# Mutations in a helical minibinder against a Rothia oxidase family protein

A lone tryptophan on a β-strand marks the binding site on the target, a pyridoxamine 5'-phosphate oxidase family protein from Rothia. Beside it runs a short, largely hydrophobic helix, flanked by loops that carry charged residues. The minibinder has 69 residues and meets this surface with two helices.

Target sequence: MVENPIKNLTEERCWELLEAHEFGRLALAVGGEVDIYPVNYVAHGQKIYFRTAEGQKLSEVVISRKAAFEIDEIVDGTARSVVVHGNAQWLTSEADLTAVEALGLRTYAPTYKTNWVEVEPTSVSGREFEIGEEPTDEL

Starting binder sequence: PLTLAEIVRKIFRRIFIKIANKIMKKRDQLEDPDDEEFSKKALRILRKFLKIQRKAMKIAEEVDELINQ

Predicted complex (target, then binder):
């Protein structure tokens, strides 16, 4: 009997996947336009962190609070994805920066990207399914 | 010693931070922080600033290359 090929992930599983990866896609919407950026990130404490330079990405964070973030993987024939919706915030206060530094969070972004951005989630959802494979030896 | 490009980048970073802080303060005062009119105007202003910065950086890099030959 074939069961439902697409399963919803629990929130706990979503955060496990987010914590296991280092690259994702950040979506920002400003003034009716949507942009997608690949970012090197770290997930910690059910929040997402990345560093960025002054530029278009930080400009959009400054203007808009709404963000979406996505990762995916394919491992051993299973495809998984996680989507986070939340609010992006440029961390500028001494208290915010001290808190991030105290957690020992690191990213692999170049050092000239000195601005930390936090995504505070409002929802997290994930899905997984088995990728169909044709038998190579008649099965 | 700092190159001209490094000096220009530092100056533009300081100005960007000041502009960004003023925009964030105003955004936080809005009843609807996703106000479309405010967002479009703010983005247009920041795009203009970034365009000016990019031009200034290109000139500074060209000067650095010229004088370091």
């Amino acid at each position: 009997m074939v069961e439902n090929p697409i399963k919803n992930l629990t929130e706990e599983r979503c955060w496990e996947l987010l914590e296991a990866h280092e690259f994702g896609r950040l979506a920002l919407a400003v003034g009716g336009e949507v942009d997608i950026y690949p970012v090197n990130y770290v997930a910690h404490g059910q929040k997402i962190y990345f560093r960025t330079a002054e530029g278009q990405k930080l400009s959009e964070v400054v203007i808009s609070r709404k963000a979406a973030f996505e990762i995916d993987e394919i491992v051993d024939g299973t495809a998984r994805s996680v989507v986070v919706h939340g609010n992006a915030q440029w961390l500028t206060s001494e208290a915010d920066l001290t808190a991030v530094e105290a957690l020992g969070l690191r990213t692999y972004a170049p050092t000239y990207k000195t601005n930390w951005v936090e995504v505070e989630p409002t929802s997290v959802s994930g899905r997984e399914f088995e990728i169909g494979e044709e038998p190579t030896d008649e099965l | 010693p700092l190159t001209l490009a490094e000096i220009v980048r530092k100056i533009f970073r300081r100005i960007f931070i000041k502009i960004a802080n003023k925009i964030m303060k105003k955004r936080d005062q809005l009843e609807d922080p996703d106000d479309e009119e405010f967002s479009k105007k703010a983005l247009r202003i920041l795009r203009k600033f970034l365009k000016i910065q990019r031009k200034a950086m290109k000139i500074a890099e060209e000067v650095d290359e010229l004088i370091n030959q």

All structures and outcomes here are computed rather than measured, with binding predicted from a model's interface score.

In the starting design, binder helix 1 lies across target E54, L58, V62 and W90 and reaches R65. Helix 2 covers target V30, G31, G55, S59 and I63. Mutations are always in the binder, and each mutant is made from, and compared with, the best design so far.

## 1. F16Y

Binder F16, in helix 1, rests against target E54 and L58. With tyrosine in its place, the mutant ranks about level with the starting design, which is retained. Y16 also touches target W90 and hydrogen bonds to the side chain and backbone of S59. These bonds may only repay the cost of taking the hydroxyl out of water.

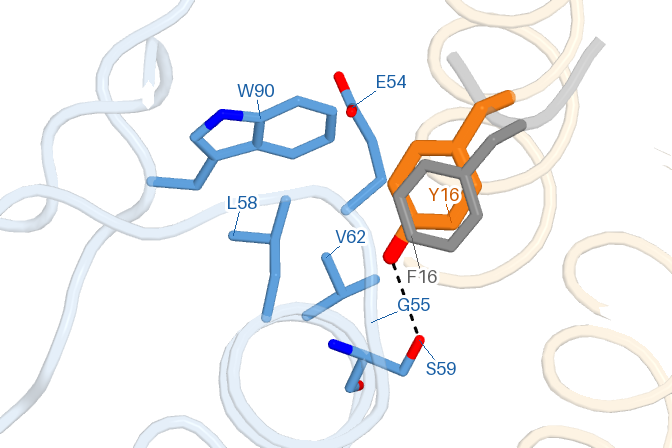
F16Y near target E54, L58, S59 and W90, with the old side chain in gray, the new one in orange and target residues in blue. Throughout, dashed lines are the polar contacts of just the one model drawn; the text follows the consensus of the predictions, so the two can differ.

## 2. L43F

In helix 2, binder L43 contacts target V30 and I63. Phenylalanine leaves the score essentially unchanged, so leucine stays. The ring extends to target Q56, S59 and E60, but these polar neighbors probably offer little reward for extra hydrophobic surface.

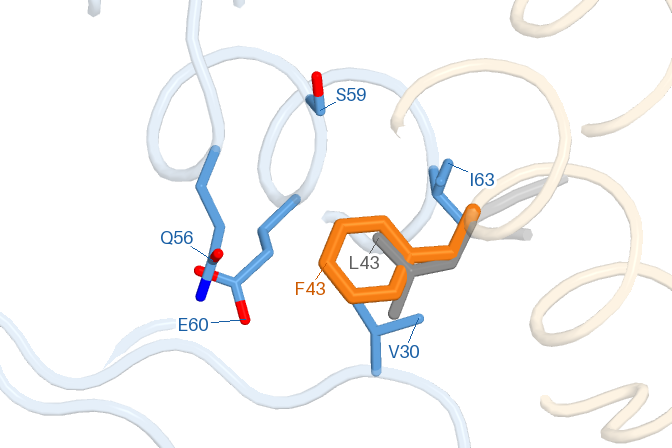
L43F with target V30, Q56, S59, E60 and I63.

## 3. I17R

Binder I17, in helix 1, lies against target W90. The arginine mutant is a far better predicted binder and becomes the best design so far. R17 keeps the tryptophan contact and adds a hydrogen bond to target N115. Arginine likely suits this spot because it can lie along an aromatic ring while bringing positive charge near target E54.

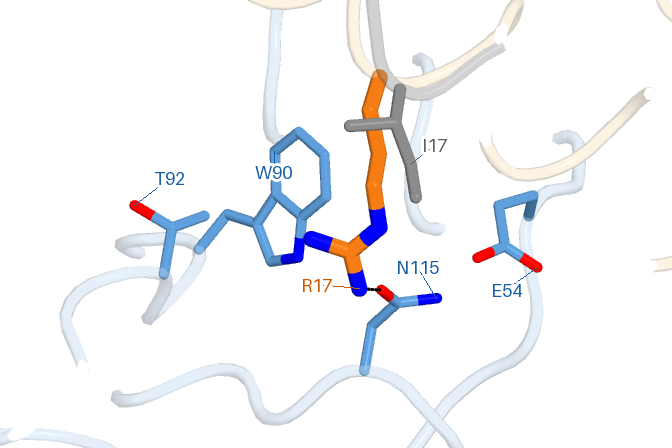
I17R with target E54, W90, T92 and N115.

## 4. R17F

Phenylalanine replaces binder R17, which touches target W90 and hydrogen bonds to N115. This mutant scores below the best design so far and is dropped. F17 contacts target W90 and T92, while binder R13 gains hydrogen bonds to target T114 and N115. These gains apparently do not make up for losing the charged, polar tip of arginine.

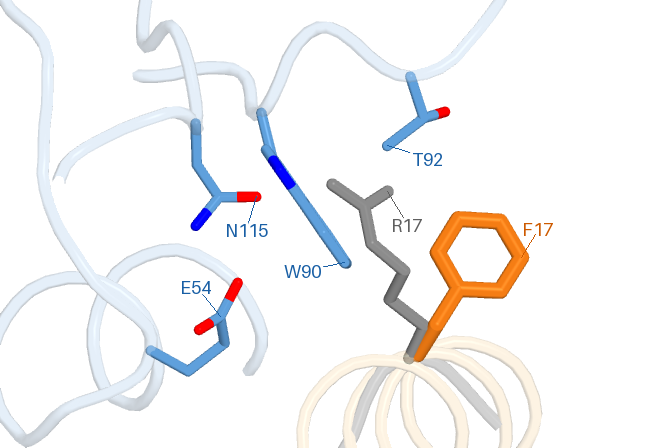
R17F beside target W90, T92 and N115.

## 5. R17M

The same arginine, set against target W90 and N115, is changed to methionine. The result is inferior by the score, and R17 remains. M17 touches target W90 and T92. Elsewhere, binder R13 and R47 hydrogen bond to target N115 and Q56, respectively, and binder L50 reaches target E54. Methionine is long and flexible like arginine, which suggests that those traits are not enough.

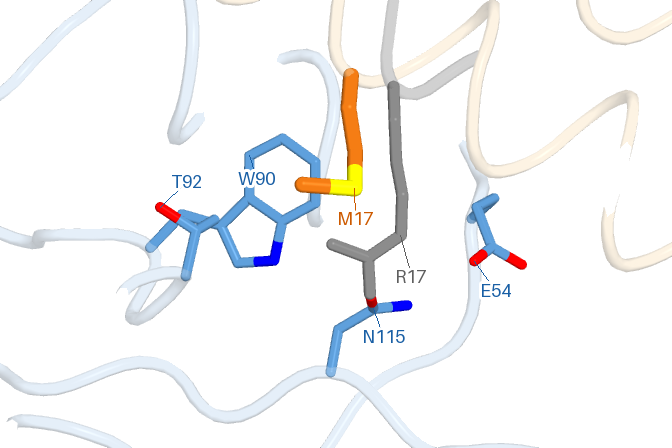
R17M among target E54, W90, T92 and N115.

## 6. R17Y

Tyrosine takes the place of binder R17 at its contact with target W90 and N115. The mutant ranks lower and is not kept. Y17 preserves both the tryptophan contact and the hydrogen bond to N115, so those interactions do not explain the difference. Positive charge, which isoleucine, phenylalanine, methionine and tyrosine all lack, is the likelier source of arginine's advantage.

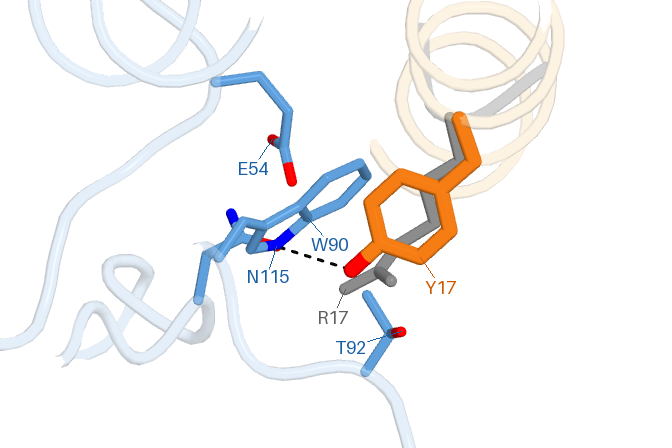
R17Y with target E54, W90, T92 and N115.

## 7. F16N

Binder F16, now touching target E54, L58 and W90, is mutated to asparagine. The mutant is a far poorer predicted binder and is discarded. It cannot be placed reliably on the target, so no new contacts can be described. A small polar amide probably fails to fill the space that the ring occupies against L58.

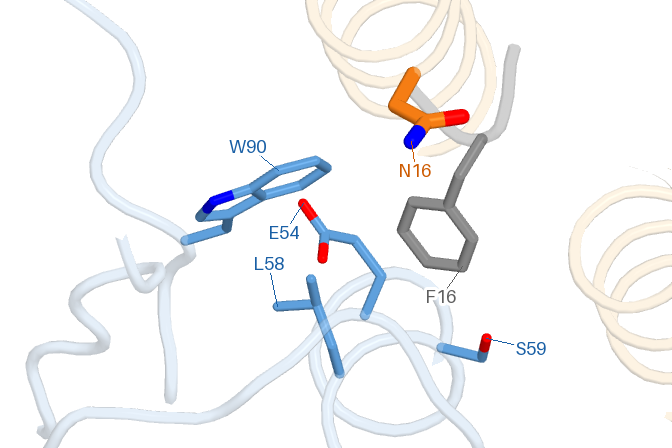
F16N with target E54, L58, S59 and W90.

## 8. L43W

Tryptophan is substituted for binder L43, which sits against target V30 and I63. The two designs score about the same, and leucine is retained. W43 adds contacts with target Q56, S59 and E60 and a hydrogen bond to E33. Binder F16 also reaches target S59, and binder R27 bonds to the backbone of target V61. As with phenylalanine, there seems to be room for a large ring but little benefit from it.

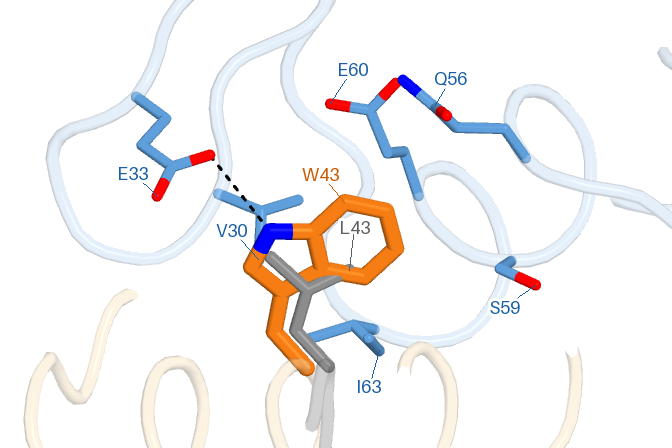
L43W with target V30, E33, Q56, S59, E60 and I63.

## 9. L46F

Binder L46, in helix 2, faces S59 and I63 on the target helix. The phenylalanine mutant scores above the best design so far and is carried forward. F46 keeps both contacts and adds target V62, while binder F16 and L50 gain contacts with target S59 and Q56, respectively. The larger side chain plausibly fits the hydrophobic face of this helix more closely.

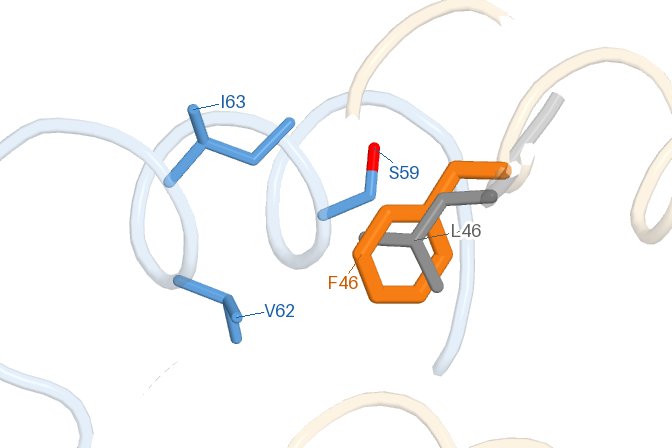
L46F against target S59, V62 and I63.

## 10. F16Q

Glutamine replaces binder F16, whose neighbors are target E54, L58 and S59. The mutant ranks far lower, and phenylalanine stays. The model finds no dependable arrangement for the complex. Glutamine is one carbon longer than asparagine yet also fares badly, suggesting that the position needs a broad nonpolar surface as well as reach.

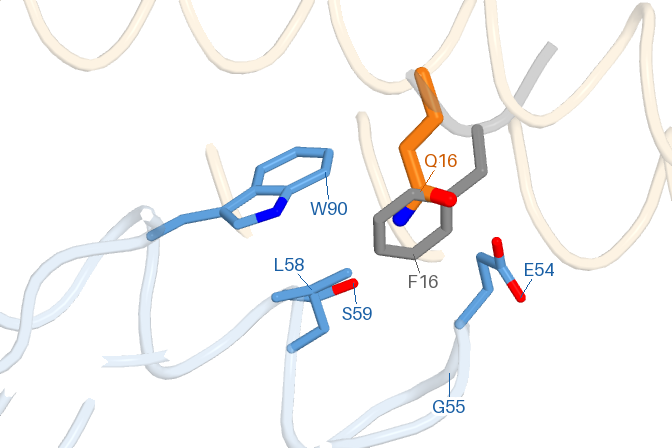
F16Q with target E54, G55, L58, S59 and W90.

## 11. R17E/A42L

Binder R17 now forms a salt bridge with target E54 alongside its W90 contact and N115 hydrogen bond, and binder A42, in helix 2, touches target I63. The double mutant is far inferior by the score, and neither mutation is kept.

E17 retains only the W90 contact, and L42 still touches I63. Binder F16, M24 and L50 lose their respective contacts with target S59, W90 and Q56. Repulsion between the new glutamate and target E54 is a likely factor, and the leucine may add crowding, but this mutant cannot separate the two.

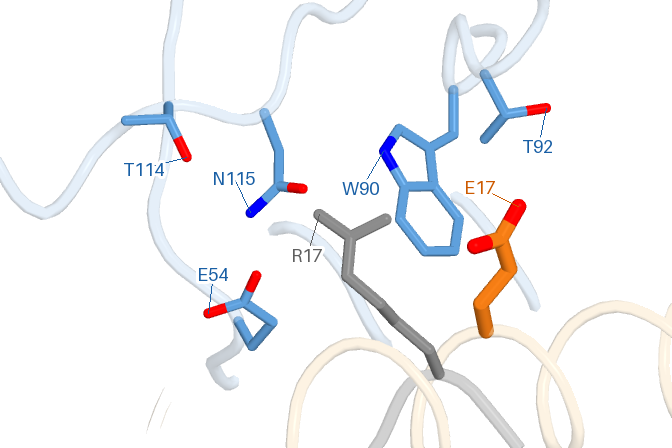
The R17E mutation with target E54, W90, T114 and N115.

## 12. I23V/Q53R

Binder I23, in helix 1, contacts target V62, while binder Q53, in helix 2, only grazes target E54. Together the mutations give a better predicted binder, and both are carried forward. V23 touches target V62 and I63, and R53 hydrogen bonds to the backbone of E54. The smaller valine may let helix 1 settle closer, and arginine may suit the acidic loop, but neither can be credited alone.

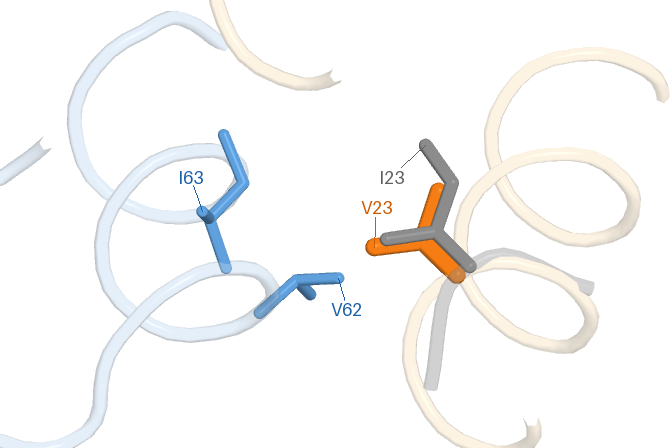
The I23V mutation with target V62 and I63.

## 13. S39Q

Binder S39, early in helix 2, makes only marginal contact with target V30, G31 and I63. The glutamine mutant ranks higher and becomes the best design so far. Q39 lies against V30 and I63 and hydrogen bonds to the backbone of G31. Its extra length appears to close a gap that serine cannot span.

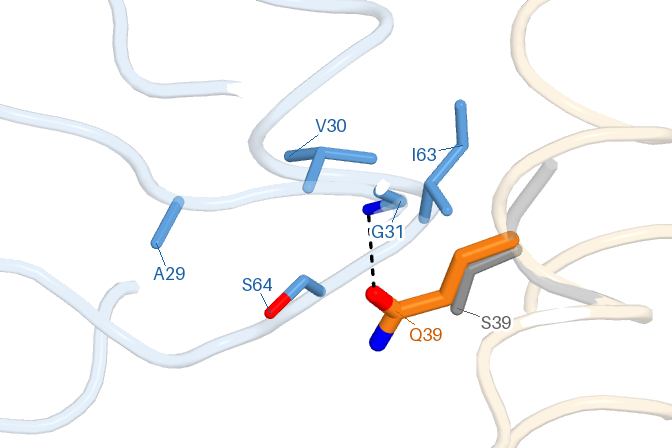
S39Q with target A29, V30, G31, I63 and S64.

## 14. A20I

In helix 1, the methyl group of binder A20 sits against target V62 and W90. The isoleucine mutant scores far below the best design so far and is rejected. I20 additionally reaches target L58, but binder V23 loses target V62 and I63, and binder F16 loses target S59. The branched side chain probably acts as a wedge that lifts its neighbors off the target.

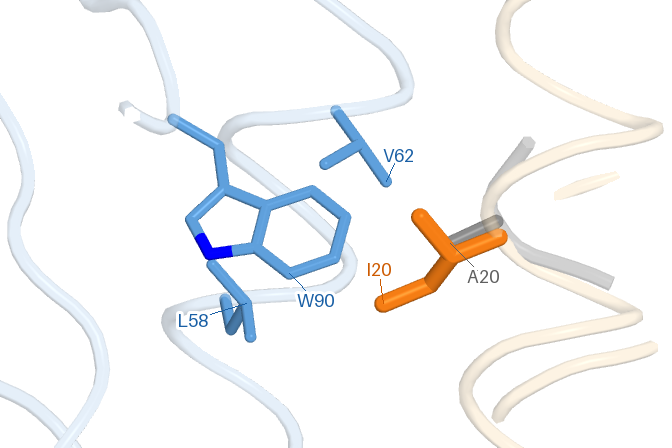
A20I with target L58, V62 and W90.

## 15. F16H/R27W

Binder F16 contacts target E54, L58, S59 and W90. Farther along helix 1, binder R27 hydrogen bonds to the backbone of target V61 and V62 and lies against R65. The double mutant is a far poorer predicted binder and is set aside. Its position on the target is too uncertain to assign contacts. Histidine is smaller and more polar than phenylalanine, and tryptophan lacks arginine's array of hydrogen bond donors, so either or both could be responsible.

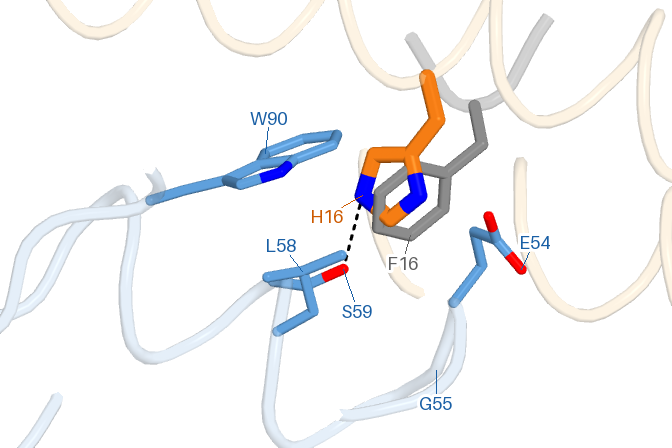
The F16H mutation with target E54, L58, S59 and W90.

## 16. R17E

Binder R17, paired with target E54 and resting on W90, is changed to glutamate with no accompanying mutation. The mutant is inferior by the score, so arginine stays. E17 keeps the W90 contact but loses the salt bridge, and binder F16 and L50 lose target S59 and Q56, respectively. This supports a preference for positive charge here. The drop is smaller than for R17E/A42L, although the different backgrounds prevent assigning the gap to A42L.

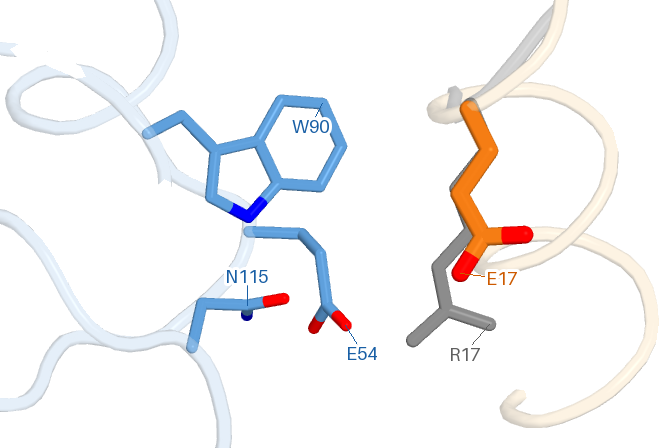
R17E with target E54, W90 and N115.

## 17. Q39H

Binder Q39 touches target V30 and I63 and bonds to the backbone of G31. The histidine mutant is a comparable predicted binder, and glutamine is retained. H39 reproduces these interactions and also rests against G31. Either side chain seems to supply enough reach and a suitable hydrogen bonding group.

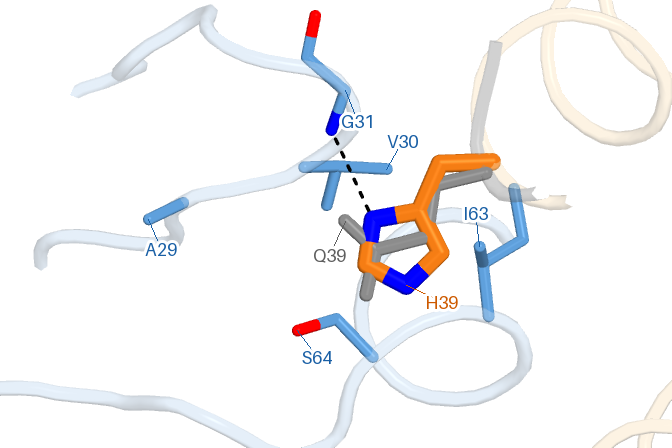
Q39H beside target V30, G31 and I63.

## 18. R27Y

Binder R27 bonds to the backbone of target V61 and V62 while lying close to the like charge of target R65. With tyrosine there, the mutant ranks lower and is not adopted. Y27 touches target I63 and R65 but makes neither backbone bond. Those bonds, near the end of the target helix, probably outweigh any relief from charge repulsion.

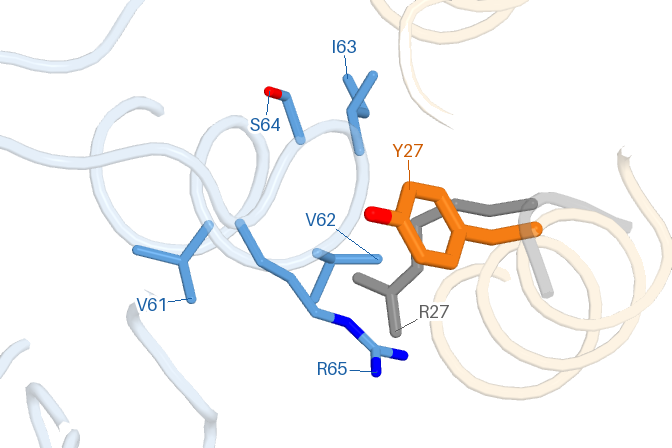
R27Y with target V61, V62, I63, S64 and R65.

## The final design and what the target favors

The best design overall is mutant 13, which carries I17R/I23V/S39Q/L46F/Q53R. It scores far above the starting design, and its interface is predicted with confidence.

Final binder sequence: PLTLAEIVRKIFRRIFRKIANKVMKKRDQLEDPDDEEFQKKALRIFRKFLKIRRKAMKIAEEVDELINQ

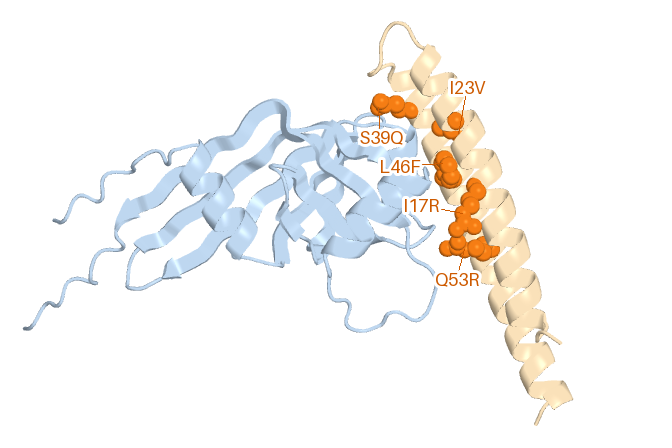
The final complex, with the target in pale blue, the binder in pale orange and side chains that differ from the start as orange spheres.

The predictions favor a closely fitted hydrophobic center over target L58, V62, I63 and W90. In the binder, this means phenylalanine or tyrosine at position 16, a small residue such as alanine at 20 and phenylalanine over leucine at 46, with V23 and M24 alongside.

Around that center, they favor long polar side chains. Arginine at binder position 17 covers target W90 and pairs with E54. Arginine at 27 bonds to the backbone of the target helix, and glutamine or histidine at 39 reaches the backbone of target G31. Binder R53 adds another backbone bond, though its benefit is seen only together with V23.

The changes to avoid, by these predictions, are polar amides at binder position 16, neutral or acidic replacements at 17, branched bulk at 20 and loss of the backbone bonds at 27. Larger rings at 43 are tolerated, but their extra contacts bring no predicted gain in binding.